Researcher: The target is a Kazal domain-containing protein, with this sequence: MRKRVLIGAIFTLSTFFPSIEAAQAAKVGQMCGGFAGVKCDEGLWCDPQPGKCGVVDAVGKCIKVPEVCTATKKKDYRPVCGCDNNTYSNNCVRQSKMVALKHLGPCK

The starting minibinder is: QQEEFDDEEIIEEFEELFREAIEELEEQGMDADDQYWYLENMLYYYANNGYFSHELKDELADRAYDIIMAFAQ

Folding the sequences together gives this model.
């Protein structure tokens, strides 16, 4: 029992951070959304799994919203279709607009 | 000696990893869109743990896109 308290104390130290920070606001690259409604850290966007257009509890990944999609020129044309049915020139541009991914390639 | 110029080695290593992963994900029945999302998740893991910059992560994601689209053709 006492030895398990020490192990538990290690774990509870993390969870005992008494601020109610949503038990683990997801960091860049970590999963978010889902039934649990996991929130991303401040300033991050929950980018849903592809094809989950309009799905309220879709699981996603927390990303830093890009401010610049400098991909060099046109040779960075790797189009993706957003859930808004717009074709984005690449995934960075789609993420910069915070539009969920419908599928790779241009919209039909 | 010259770790500062490892980007090309990282790219080559990850391109091989991508091909192996895509082959496995195809066997699992995962479509191209989910394959990209899975590989991008992996890239975030490595960038967050300091294996490479987020700029290189983005370049690797572009390589993943190219490899996936070549397989899916």
């Amino acid at each position: 029992m006492r030895k398990r308290v020490l192990i538990g104390a290690i774990f509870t130290l993390s969870t005992f951070f008494p601020s109610i920070e949503a038990a683990q606001a997801a960091k860049v690259g970590q999963m978010c959304g889902g039934f649990a409604g996991v929130k991303c850290d401040e300033g991050l966007w929950c980018d849903p799994q592809p094809g989950k257009c309009g799905v309220v509890d879709a699981v996603g990944k927390c990303i830093k919203v890009p401010e610049v999609c400098t991909a060099t020129k046109k040779k960075d044309y790797r189009p993706v279709c957003g859930c808004d049915n717009n074709t984005y020139s690449n995934n960075c541009v789609r993420q910069s607009k915070m539009v969920a991914l419908k599928h790779l390639g241009p919209c039909k | 000696q010259q770790e500062e110029f490892d980007d090309e080695e990282i790219i080559e290593e990850f391109e091989e990893l991508f091909r192996e992963a895509i082959e496995e994900l195809e066997e699992q029945g995962m479509d191209a869109d989910d394959q990209y999302w899975y590989l991008e998740n992996m890239l975030y893991y490595y960038a967050n743990n300091g294996y490479f910059s987020h700029e290189l992560k983005d370049e690797l994601a572009d390589r993943a896109y190219d490899i996936i689209m070549a397989f899916a053709q």

All structures and binding outcomes here are computed predictions, not experimental measurements.

How does the binder fare with N48K+D66E?

Modeller: It is a much poorer predicted binder. In the starting design, N48 on helix 2 hydrogen-bonds to the backbone of target V28, and D66 on helix 3 forms a salt bridge with target R78. Both edits lengthen the side chain, which may spoil those fits, but the variant cannot be placed reliably on the target.

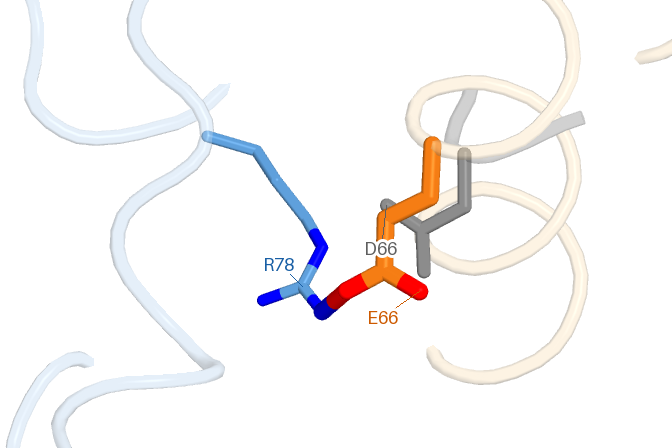
D66E beside target R78, with the old side chain gray, the new one orange and the target blue. These views use one predicted model apiece and draw its polar contacts as dashes; the text counts only contacts that most of the models share.

Researcher: What about W37Q+Y44R, both on helix 2?

Modeller: This too is a far poorer predicted binder. Binder W37 lies against target M31, Q49, P50 and G60, while binder Y44 covers target V28, G29, K61 and I63. Flexible polar side chains probably cannot replace those broad aromatic faces, though there is no dependable binding arrangement to inspect.

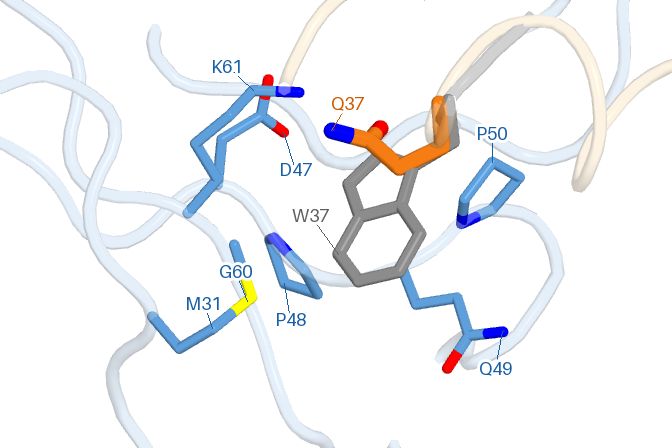
W37Q laid onto the earlier pose, near target M31, Q49, P50 and G60.

Researcher: And D34E+E40D, which preserves both charges?

Modeller: That gives a poorer predicted binder. The longer E34 loses the hydrogen bond to target Q49 and only grazes P50. The shorter D40 gives up a salt bridge to target K61 and a hydrogen bond to N91. The binder shifts, and its N41 and Y44 also lose interactions with K61, so preserving charge does not guarantee the same geometry.

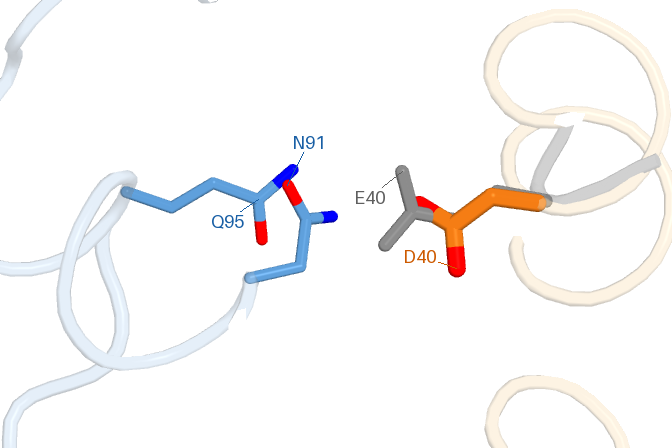
E40D near target N91 and Q95, with the old binder laid onto the new pose.

Researcher: What does D33W+D62W do?

Modeller: It makes a much poorer predicted binder, with no trustworthy placement. Binder D33 normally nestles against target P50 and H103 and hydrogen-bonds to the L104 backbone, while binder D62 pairs with target R78. Tryptophan may be too bulky at one or both sites.

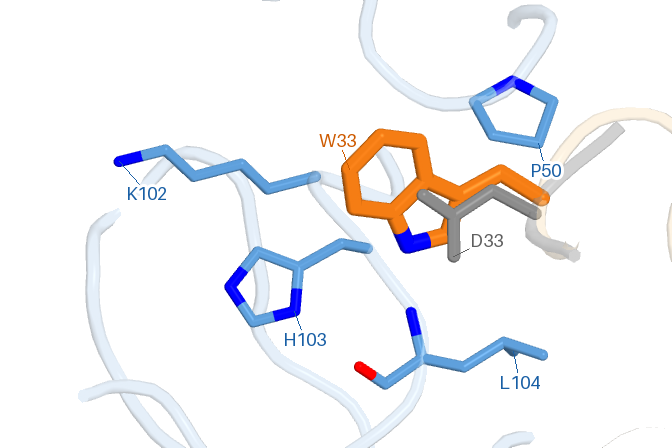
D33W laid onto the earlier pose, beside target P50, K102, H103 and L104.

Researcher: How about D62L+D66G on helix 3?

Modeller: The result is a far poorer predicted binder, whose position on the target is uncertain. Both aspartates form salt bridges with target R78, and this variant removes them together. Leaving that arginine without an acidic partner is a plausible cause, and glycine may also loosen the helix.

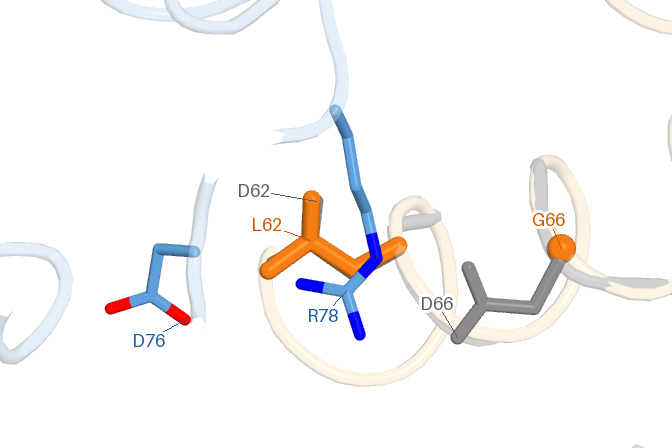
D62L+D66G laid onto the earlier pose, near target D76 and R78.

Researcher: What happens with Y36I+I68V?

Modeller: It is again a much poorer predicted binder. Binder Y36 rests against target N91 and L104 and hydrogen-bonds to N91, whereas binder I68 only brushes L104. Isoleucine lacks tyrosine's reach and ring, which may matter, but the variant's contacts cannot be modelled with confidence.

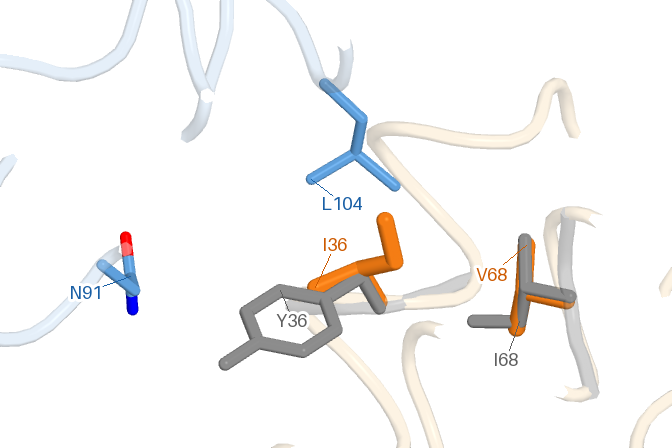
Y36I+I68V laid onto the earlier pose, beside target N91 and L104.

Researcher: And D34T+H54L?

Modeller: This is a poorer predicted binder, so the starting design remains the best design so far. T34 loses aspartate's hydrogen bond to target Q49 and just skims P50. On helix 3, L54 loses histidine's faint contact with target V28. The pose also moves, and the effects of the two edits cannot be separated.

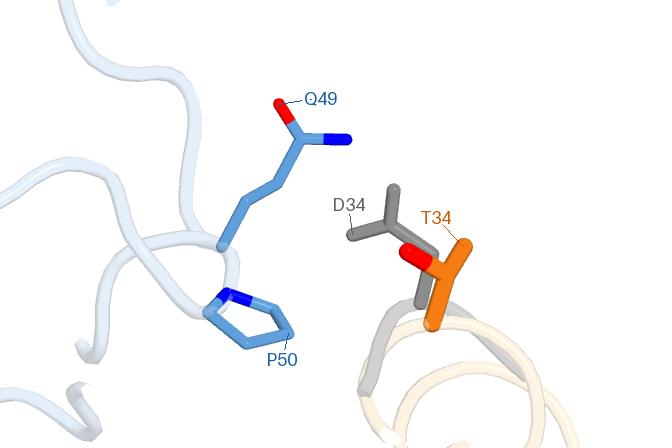
D34T beside target Q49 and P50.

Researcher: What comes of D33T+D62L?

Modeller: It is a better predicted binder, and both edits carry forward. T33, small and polar like aspartate, keeps the contacts with target P50 and H103 and the hydrogen bond to the L104 backbone. L62 loses its salt bridge but still lies against target R78, and this time binder D66 remains to pair with that charge. The pose shifts, and binder N41 and Y44 lose some packing against target K61 and I63 respectively, so the contacts do not readily explain the gain.

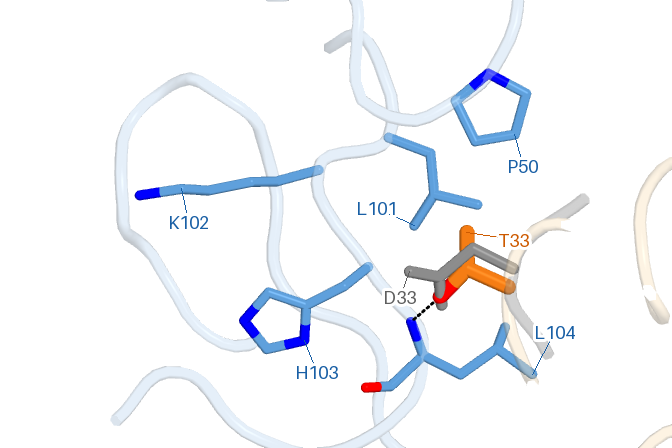
D33T among target P50, L101, H103 and L104.

Researcher: Building on that design, what does E40D+H54E give?

Modeller: A much poorer predicted binder. D40 keeps the salt bridge with target K61 but no longer lies along it, and E54 loses the light touch on target V28. Packing is also lost between binder W37 and target M31, and between binder D66 and target R78. Extra negative charge at 54 might be unwelcome on an already acidic binder, but the contacts leave the large drop unexplained.

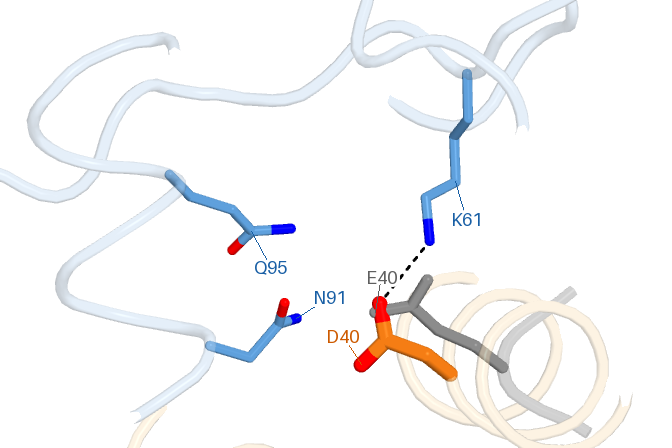
E40D near target K61, N91 and Q95.

Researcher: And E40D+I68V?

Modeller: That pair yields a better predicted binder and becomes the best design so far. D40 again keeps only its salt bridge with target K61, and V68 grazes target L104 as isoleucine does. The same packing against target M31 and R78 disappears, so no new contact accounts for the improvement. Since the previous variant shares E40D, the contrast points to the accompanying edits, without showing how much H54E hurts or I68V helps.

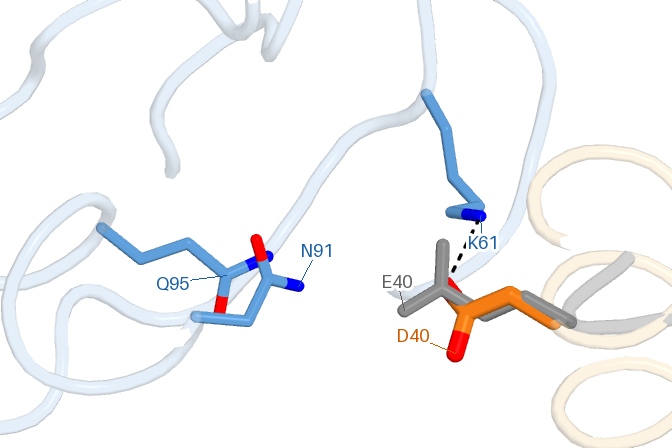
E40D shown with target K61, N91 and Q95.

Researcher: With those edits kept, how does I22V+L25M on helix 1 fare?

Modeller: It is a far poorer predicted binder. Neither position holds a lasting contact with the target, before or after. Yet binder D40 loses its salt bridge to target K61, and binder N48 its hydrogen bond to target V28, even as binder Y36 and Y44 gain contacts. Altered packing within the binder may be passed on to the binding face.

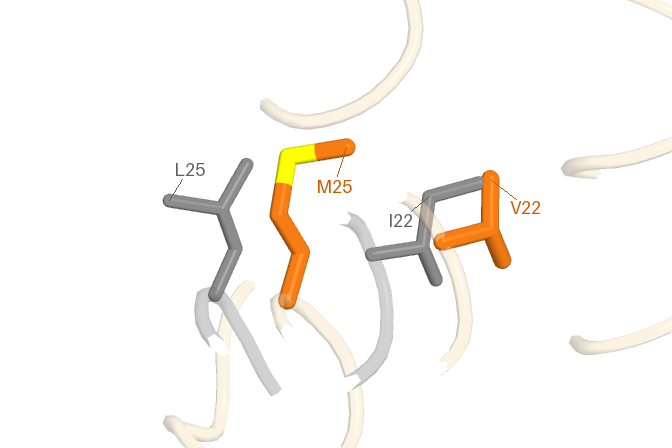
I22V+L25M, with no target residue near enough to draw.

Researcher: What about Y36W+L62E?

Modeller: It is about as good a predicted binder as the best design so far, and is not kept. W36 retains the contact with target L104 and also reaches N91 and L101, while E62 adds a salt bridge to target R78 but loses a backbone hydrogen bond to it. There seems to be room for a larger ring at 36, though the pair brings no net benefit.

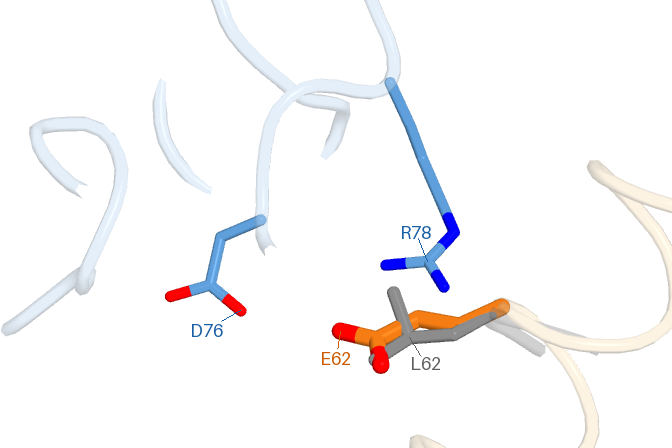
L62E beside target D76 and R78.

Researcher: How does N48A+Y65F compare?

Modeller: It comes out as a much poorer predicted binder. A48 cannot make asparagine's hydrogen bond to the backbone of target V28. On helix 3, F65 stays against target R78 and L104 but, lacking the hydroxyl, loses the hydrogen bond to the P79 backbone along with the packing there. Giving up backbone anchors on both helices may be too costly.

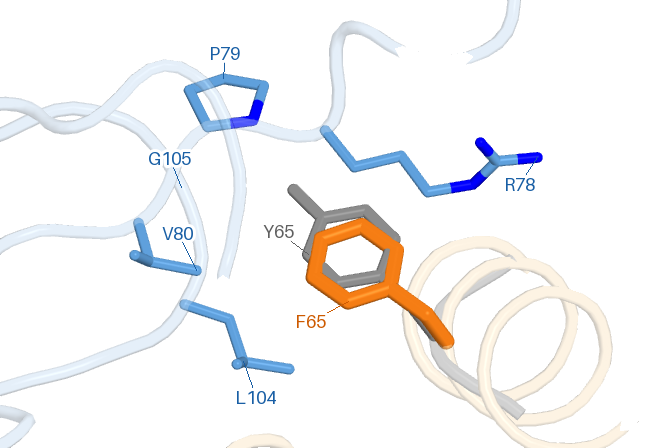
Y65F among target R78, P79, V80 and L104.

Researcher: And L62R+Y65F?

Modeller: This is a comparable predicted binder, so the best design so far stays. F65 again lets go of target P79. R62 keeps leucine's packing and backbone hydrogen bond with target R78, despite bringing like charges together. The hydroxyl at 65 thus appears dispensable here, which casts suspicion on N48A in the previous variant without isolating it.

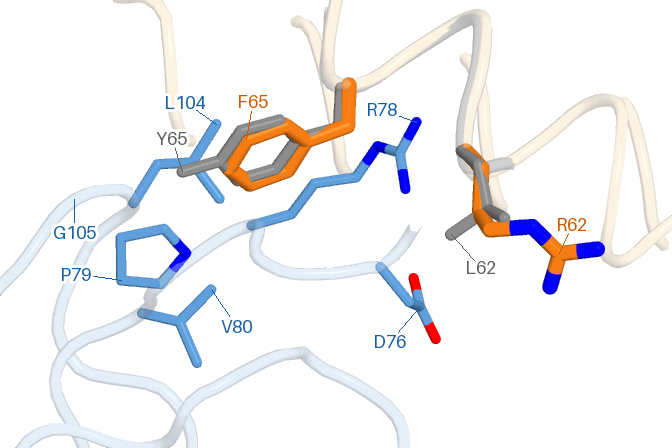
L62R+Y65F near target D76, R78, P79 and L104.

Researcher: What does N41L+Y65F do?

Modeller: It makes a poorer predicted binder. On helix 2, L41 trades asparagine's hydrogen bond to target K61 for nonpolar contact with M31 and K61. The pose shifts, and F65 touches target V80 in place of P79. Added hydrophobic contact apparently does not make up for the lost hydrogen bonds.

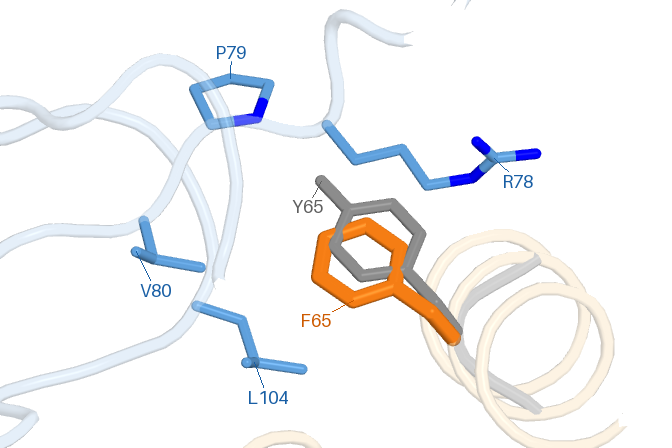
Y65F near target R78, P79, V80 and L104, with the old binder laid onto the new pose.

Researcher: How about Y44R+L62N?

Modeller: That is a far poorer predicted binder. R44 leaves the patch formed by target V28, G29 and K61, instead touching I63 and hydrogen-bonding to Q95. N62 stays against target R78 and bonds to D76. As the binder shifts, its D40, N41 and N48 lose their polar links to target K61 and V28. Both variants containing Y44R fare badly, suggesting that the ring helps seat helix 2.

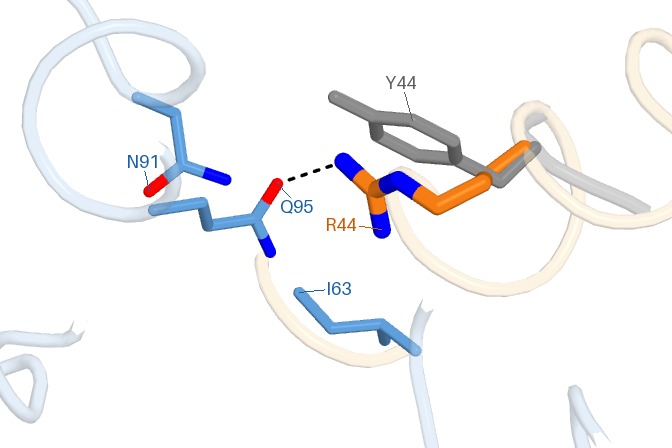
Y44R near target I63, N91 and Q95, with the old binder laid onto the new pose.

Researcher: And W37H+L62E?

Modeller: It is a much poorer predicted binder. Binder W37 spans target Q49, P50, G60 and K61, whereas the smaller histidine reaches only P50. E62 forms a salt bridge with target R78 but sits near the negatively charged D76. Because L62E is tolerated alongside Y36W, losing the tryptophan is the likelier cause.

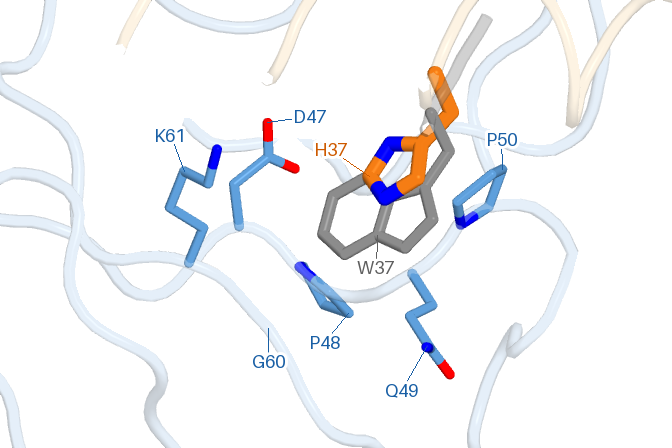
W37H among target Q49, P50, G60 and K61.

Researcher: Which design is best overall?

Modeller: The one carrying D33T+E40D+D62L+I68V, a better predicted binder than the starting design, with a confidently modelled interface. Its sequence is: QQEEFDDEEIIEEFEELFREAIEELEEQGMDATDQYWYLDNMLYYYANNGYFSHELKDELALRAYDIVMAFAQ

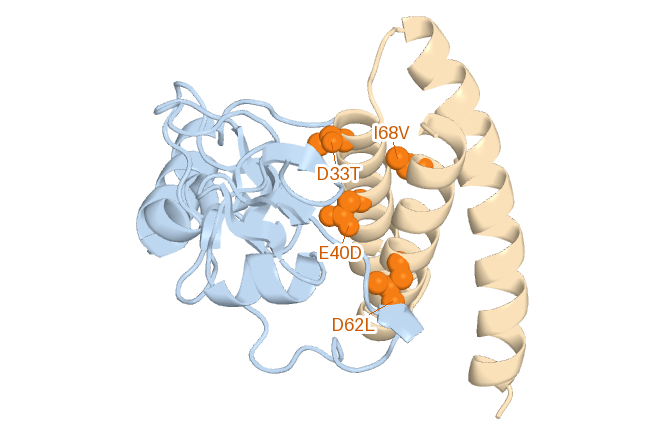
The final complex, with the target pale blue, the binder pale orange and the side chains of D33T+E40D+D62L+I68V as orange spheres.

Researcher: What does this target want from a binder?

Modeller: The predictions favor broad aromatic side chains flanked by polar anchors, though paired edits make each position's role an inference. On binder helix 2, that means W37 over target Q49, P50, G60 and K61, Y44 over target V28 and G29, and an aromatic ring at 36 against target L104. Around them, they favor a small hydrogen-bonding residue such as T33 for the target's L104 backbone, D40 and N41 for target K61, and N48 for the target's V28 backbone.

On binder helix 3, they favor D66 paired with target R78, and an aromatic ring at 65 against target R78 and L104, with binder M69 also resting on L104. Position 62 is more permissive, accepting leucine, glutamate or arginine in suitable combinations.

They disfavor replacing the large rings at 37 and 44, putting tryptophans at 33 and 62 together, removing both acids beside target R78, and giving up the asparagines at 41 and 48. Even mild edits in helix 1, away from the target, can weaken predicted binding.